The starting design is a 115-residue nanobody against methylglyoxal synthase from Maridesulfovibrio salexigens, and it has no settled position on that target. Every structure here, and every gain, loss or lack of change, is a computational estimate rather than a measurement.

The target sequence: MSKVKNIAVVAHDNCKKELLDFVDCNHNILSRHNLVATGTTGGLVEKMIMERVEQKADEGYEFKPVNRMKSGPLGGDQQLGAMISEGKIDVLIFFWDPMQPQPHDVDVKALLRLAVLYNIPTASNRSTAEFLISSPFFEGEFQRKETDFSSYTQRKL

The starting nanobody: QLQLVESGGGLVQAGGSMRLSCAASRNIDIRSMGWHRQAPGKQRELVAKIFDGDIYYADSVKGRFTISRDNTKNTVYLQMNSLKVEDTAVYYCAAISRYPIRLYWGQGTQVTVSS

The predicted pose of the binder on its target:
Amino acid sequence: MSKVKNIAVVAHDNCKKELLDFVDCNHNILSRHNLVATGTTGGLVEKMIMERVEQKADEGYEFKPVNRMKSGPLGGDQQLGAMISEGKIDVLIFFWDPMQPQPHDVDVKALLRLAVLYNIPTASNRSTAEFLISSPFFEGEFQRKETDFSSYTQRKL
Amino acid sequence: QLQLVESGGGLVQAGGSMRLSCAASRNIDIRSMGWHRQAPGKQRELVAKIFDGDIYYADSVKGRFTISRDNTKNTVYLQMNSLKVEDTAVYYCAAISRYPIRLYWGQGTQVTVSS
Repeated sequence: MSKVKNIAVVAHDNCKKELLDFVDCNHNILSRHNLVATGTTGGLVEKMIMERVEQKADEGYEFKPVNRMKSGPLGGDQQLGAMISEGKIDVLIFFWDPMQPQPHDVDVKALLRLAVLYNIPTASNRSTAEFLISSPFFEGEFQRKETDFSSYTQRKL
Repeated sequence: QLQLVESGGGLVQAGGSMRLSCAASRNIDIRSMGWHRQAPGKQRELVAKIFDGDIYYADSVKGRFTISRDNTKNTVYLQMNSLKVEDTAVYYCAAISRYPIRLYWGQGTQVTVSS
């Protein structure tokens, strides 16, 4: 049996429409997993999921509740970063806008650094997200190689 | 599981009015309640719904039908005025829960509009 994954979906304002379209196109796969989303993105994703549940009524289709965090400006990125460091996020889908300044661009870099540090599969654009979701590892059993921090945490000072 | 208990329906003359009601059997968190209908030989279509306070009506019923909801009883109502023969259908209550996000159906009630 494939393991239910925790998938973070995050988008800057100008990328929200594309993220929503990605979720909509892939709702069959994503419905089998737990979605974690920031503020307004989470609300929009839930609304779209409700419409899909209604459309697929005769198939017994159901979707897990979306775990909604605070918006990015109100600390949603920090909440997500904490989840990553605690091993609670399996995939990060974060469509960010390189052409527009954001109030918390430093928070974006901090989040992506943690994804690298903990070896979290990450998509920062639609093309990479499509490759990830079409992989047999997306729903299949996948043992993420975890970094061994023991030489650092146990070092003599 | 959740059951939707419908009441109302029956025979009415064109131009008449009818009120349908539907109550959820359990007091659980329901995000959306509404009505669909299926005429003979046609696909089931959404008539009206309330989703988190937002109201939707199909174009064919706007101005004639009014949906309302009593959240304290998880009950939805459909007031149908100025009924037309083409409104003849089986009307189904529908509800979408939150935990999990899932659609539930009522058994349906026949509404027949005679000319």

Numbering runs sequentially along each chain and follows no antibody scheme.

The first variant combines I28V in CDR1, F51Y in CDR2 and L103F in CDR3, where the old residues have no reliable contacts. With these edits, predicted binding comes out far stronger, and this becomes the working design. The nanobody now settles against a target helix, with its Tyr51 on Met50 and its Phe103 across Val53, Glu54 and Ala57. Its Val28 finds no lasting partner. Aromatic rings covering the helix face plausibly anchor the complex, though this variant alone cannot apportion the credit.

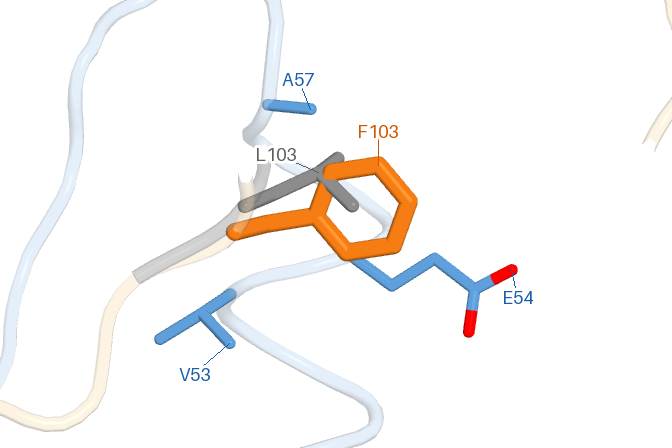
L103F beside target Val53, Glu54 and Ala57, with the old side chain gray, the new one orange and target residues blue. The close-ups each come from a single predicted structure, whose polar contacts are dashed; the text counts only contacts that most of the models share.

Next comes Y99N, at a CDR3 tyrosine that rests on Pro65 in a target loop. Modelled binding after the edit is stronger, and Asn99 is kept. It leans on the same proline, so the contacts do not explain the gain. Perhaps a smaller side chain is easier to accommodate here.

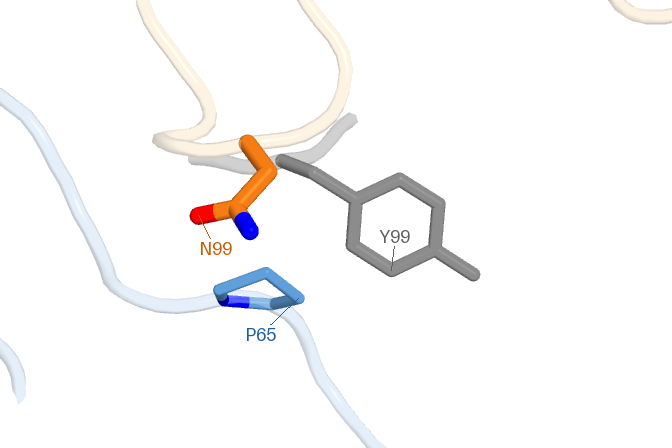
Y99N next to target Pro65.

F103L puts leucine back in place of the ring that covers target Val53, Glu54 and Ala57. Computed affinity turns out lower, so Phe103 stays. Leucine reaches Glu54 and Ala57 but misses Val53. Elsewhere, binder Arg31 leaves target Met50 and binder Ile101 leaves target Ile49. The broader ring probably helps seat the neighbouring side chains as well as itself.

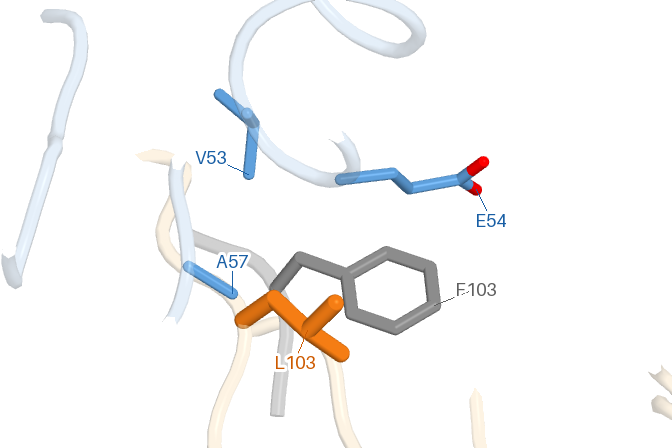
F103L with target Val53, Glu54 and Ala57.

Another variant joins V28T and S97G with F103L. Binder Val28 and Ser97 have no steady partners, while Phe103 lies on its helical patch. Together the edits are predicted to disfavor complex formation, though with some doubt, and none is kept. Thr28 remains free, Gly97 only grazes target Met50, and Leu103 again misses Val53. New contacts appear, including a salt bridge from binder Lys49 to target Glu54, but binder Ile101 loses Val53 and Pro65. That loss of nonpolar packing may outweigh the additions.

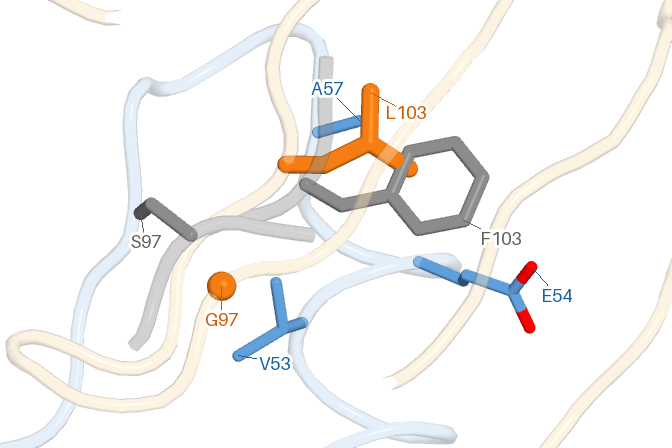
F103L and S97G, shown with target Val53, Glu54 and Ala57.

R102K changes a CDR3 arginine that lies against Gly60 and Glu62 of the target loop and forms a salt bridge with the glutamate. The binder bearing it is expected to stick about as well as the working design, which keeps its arginine. Lysine reproduces both the packing and the bridge, although binder Arg31 and Ile101 slip off target Met50. Either long, positive side chain seems to serve.

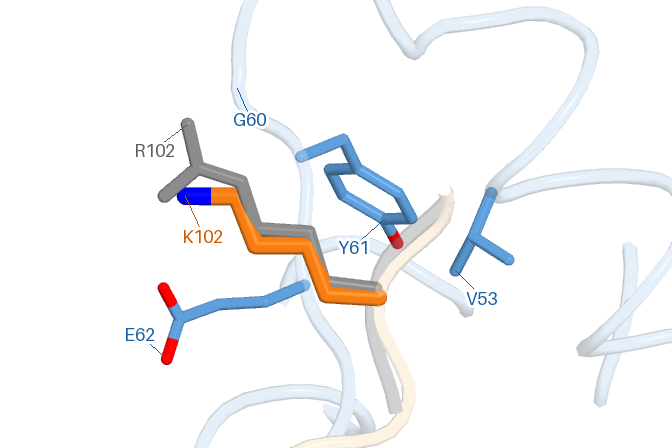
R102K among target Val53, Gly60, Tyr61 and Glu62.

P100Y replaces the CDR3 proline that touches target Glu62. With tyrosine there, predicted binding comes out far weaker, and the edit is dropped. The nanobody no longer has a definite placement. Proline restricts the backbone, so it may hold CDR3 in a shape that fits, or the tyrosine may simply be too large.

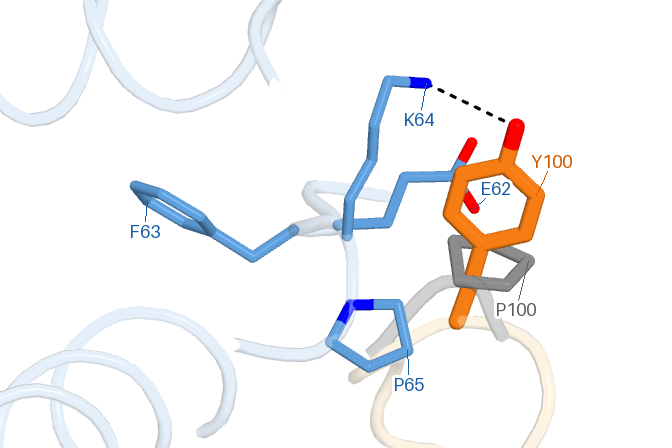
P100Y alongside target Glu62, Phe63, Lys64 and Pro65.

R102W puts tryptophan where arginine touches target Gly60 and pairs with Glu62. Computed binding after this edit is weaker, and Arg102 remains. The indole spreads over Gly60, Tyr61 and Glu62 but cannot form the salt bridge, and binder Phe103 loses Val53. Contacts gained elsewhere with target Glu54 and Glu46 apparently do not compensate. Taken with the lysine result, this suggests that charge matters more than surface area here.

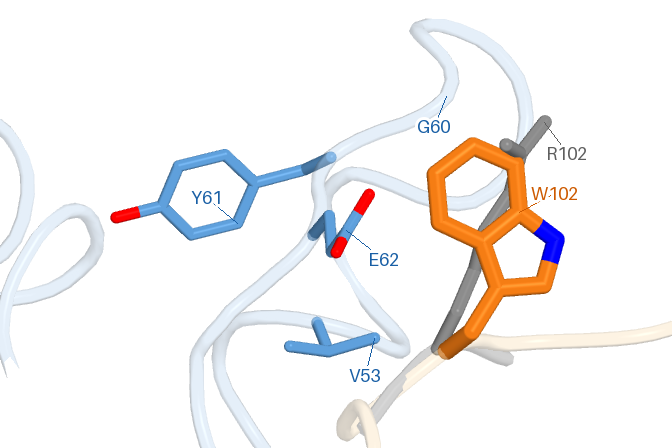
R102W with target Val53, Gly60, Tyr61 and Glu62.

P100D, I101Y and R102D rewrite three consecutive CDR3 residues. Pro100 and Arg102 both meet target Glu62. Between them, Ile101 nestles among target Ile49, Met50, Val53, Phe63 and Pro65, and its backbone hydrogen-bonds to that of Phe63. Predicted affinity turns out far lower, and the edits are discarded. No trustworthy arrangement remains to inspect. Two carboxylates near Glu62 could be repelled, tyrosine could crowd the hydrophobic pocket, and the proline's restraint is gone, but these effects cannot be separated.

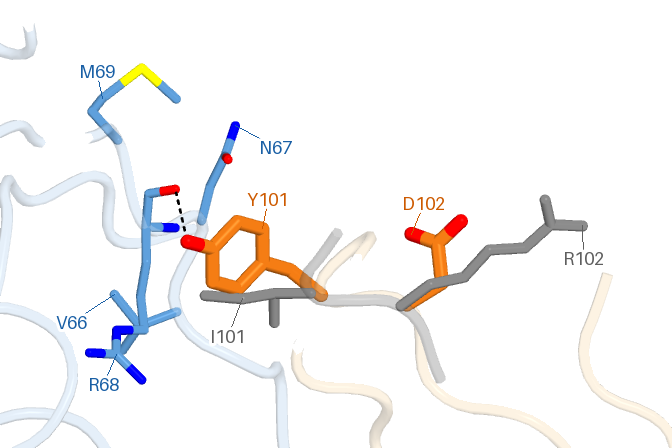
I101Y and R102D, with the old binder laid onto the new pose, near target Val66, Asn67, Arg68 and Met69.

The next variant carries P100R, I101N and F103R, changing the residues that sit on target Glu62, in the pocket and on the helix face, respectively. In the model this set disfavors complex formation, and it is not adopted. The nanobody moves to a different site. Its Arg103 pairs with target Asp21 and Asp24 and touches Cys25, its Asn101 hydrogen-bonds to Asn26 and, through backbone, to Arg126, and its Arg100 brushes Glu130. Polar replacements presumably have little to offer the original nonpolar surface.

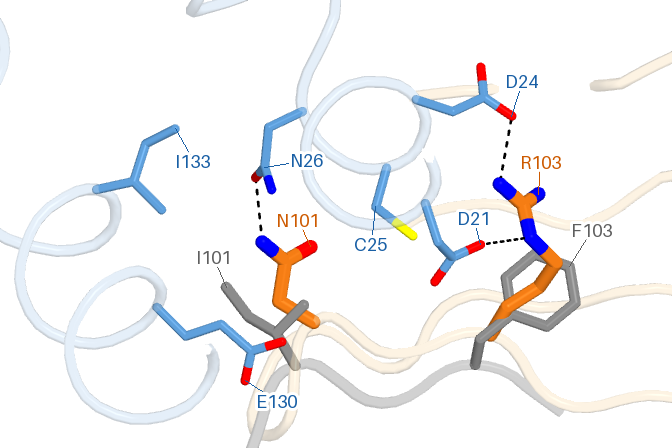
I101N and F103R, with the old binder laid onto the new pose, near target Asp21, Asp24, Cys25, Asn26, Glu130 and Ile133.

R31L, N99T and F103I come together. Arg31, in CDR1, forms a salt bridge with target Glu46 and touches Met50, but also lies near the like-charged Arg68. Binder Asn99 rests on Pro65, and Phe103 on the helix. The binder bearing these edits is predicted to stick better and becomes the working design. Leu31 lies against Glu46 and Met50, while Thr99 and Ile103 keep their predecessors' partners. Binder Lys49 and Ile96 pick up target Glu54 and Tyr51 hydrogen-bonds to Glu46, although Ile101 loses Met50 and Val53. Relief of the repulsion from Arg68 is a reasonable but unisolated explanation.

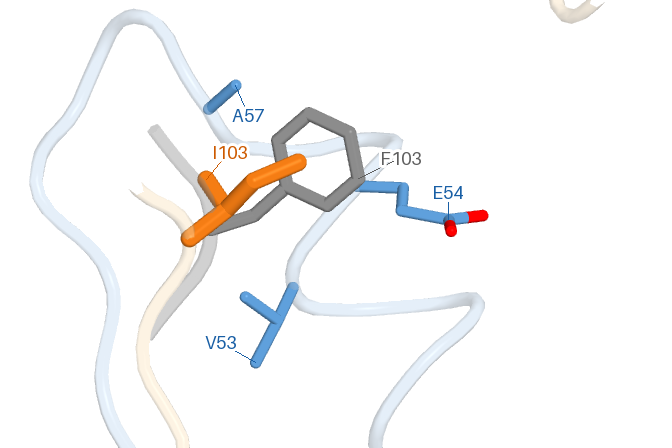
F103I against target Val53, Glu54 and Ala57.

I103F restores the ring where isoleucine touches target Val53, Glu54 and Ala57. With this edit, modelled binding comes out stronger, and it is carried forward. Phe103 covers the same residues and binder Ile101 regains Val53, while Lys49 and Ile96 release Glu54 and binder Trp105 leaves Ala57. Snug packing around Val53 seems worth more than those contacts. The previous gain therefore probably came from R31L, N99T or both.

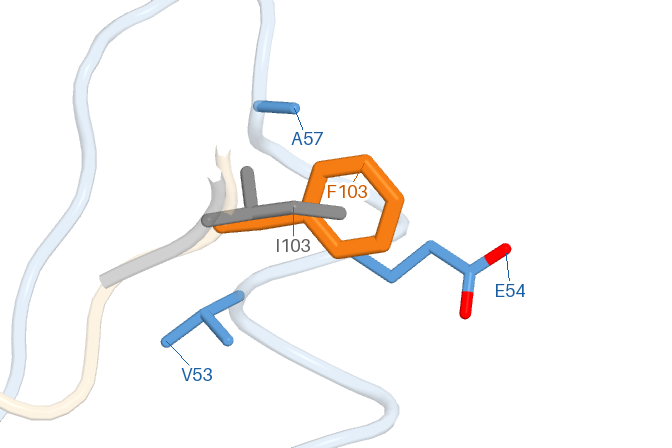
I103F against target Val53, Glu54 and Ala57.

F103N swaps that ring on the helix for a small amide. Predicted binding after the edit is weaker, so phenylalanine is retained. Asn103 reaches only target Ala57, while binder Leu31 loses Met50 and Ile96 loses Val53. Salt bridges form from binder Arg44 to target Asp58 and from binder Lys49 to target Glu54, but they appear to be a poor substitute for buried nonpolar surface.

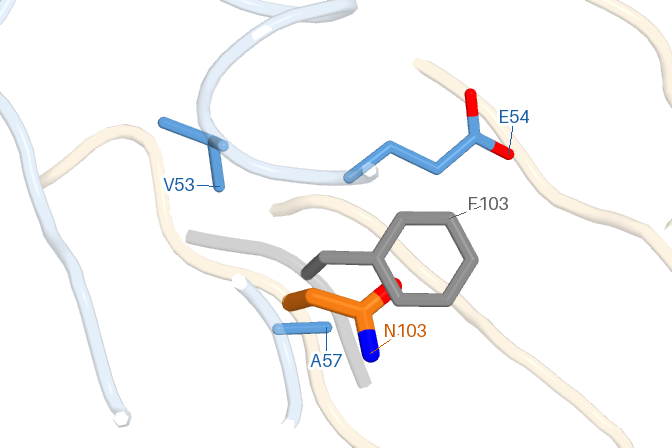
F103N beside target Val53, Glu54 and Ala57.

L31R, T99Y and F103L return three positions to their starting residues. Beforehand, Leu31 touches target Glu46 and Met50, Thr99 touches Pro65, and Phe103 covers its usual patch. Computed affinity turns out far lower, and the working design stands. The nanobody again lacks a settled position. Only I28V and F51Y distinguish this variant from the start, so those two seem insufficient to hold it in place.

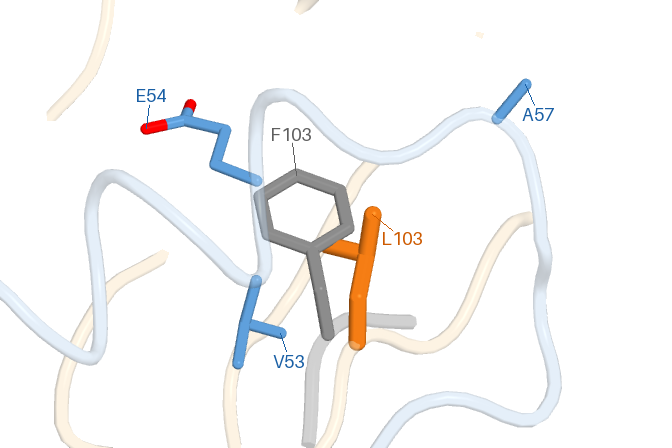
F103L shown with target Val53, Glu54 and Ala57.

I96A shortens a CDR3 side chain that lies on target Met50 and Val53. The edit is expected to disfavor complex formation and is left out. Ala96 scarcely reaches Met50, and binder Ile101 also loses Val53. The larger side chain likely both covers the helix and supports the packing next to it.

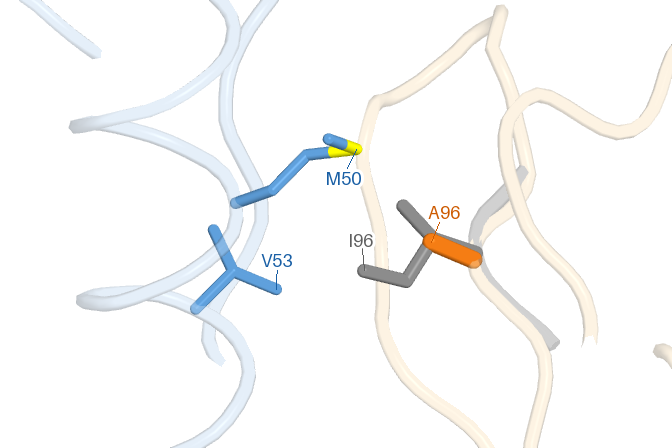
I96A near target Met50 and Val53.

The best design overall is the one reached with I103F. It differs from the start by I28V, R31L, F51Y, Y99T and L103F, has a well-defined modelled interface, and is predicted to bind far more strongly.

Its sequence: QLQLVESGGGLVQAGGSMRLSCAASRNVDILSMGWHRQAPGKQRELVAKIYDGDIYYADSVKGRFTISRDNTKNTVYLQMNSLKVEDTAVYYCAAISRTPIRFYWGQGTQVTVSS

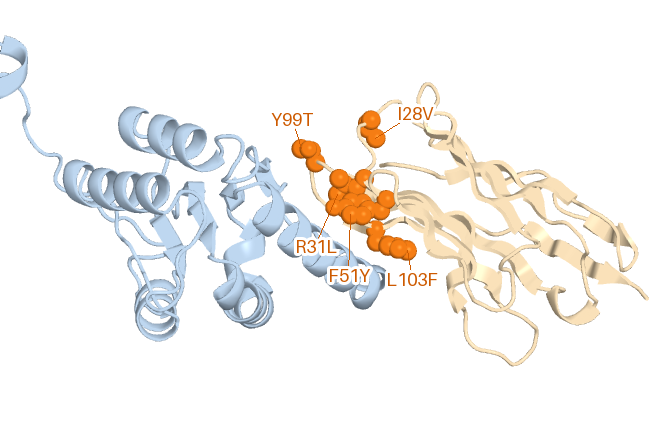
The whole final complex, with the target pale blue, the binder pale orange and the side chains that differ from the start as orange spheres.

The predictions favor a binder that covers the nonpolar surface between the target's helix, around Ile49, Met50 and Val53, and its loop at Phe63 and Pro65. CDR3 carries most of this interface. It does best with a substantial aliphatic side chain at 96 and with phenylalanine at 103, which outperforms leucine, isoleucine and asparagine. Binder Ile101 fills the pocket and pairs its backbone with target Phe63, though it is never edited alone. The predictions also prefer a compact residue at 99, proline at 100, and arginine or lysine at 102 facing target Glu62.

Around that core, binder Leu31 and Tyr51 cover target Met50, Tyr51 and Arg98 make polar contacts with target Glu46, and framework His36 hydrogen-bonds to target Glu54, although their separate contributions are untested. The changes to avoid are shrinking the hydrophobic anchors or making them polar, putting bulk in place of the proline, and removing the positive charge at 102. Extra salt bridges elsewhere are not predicted to make up for lost packing around Val53.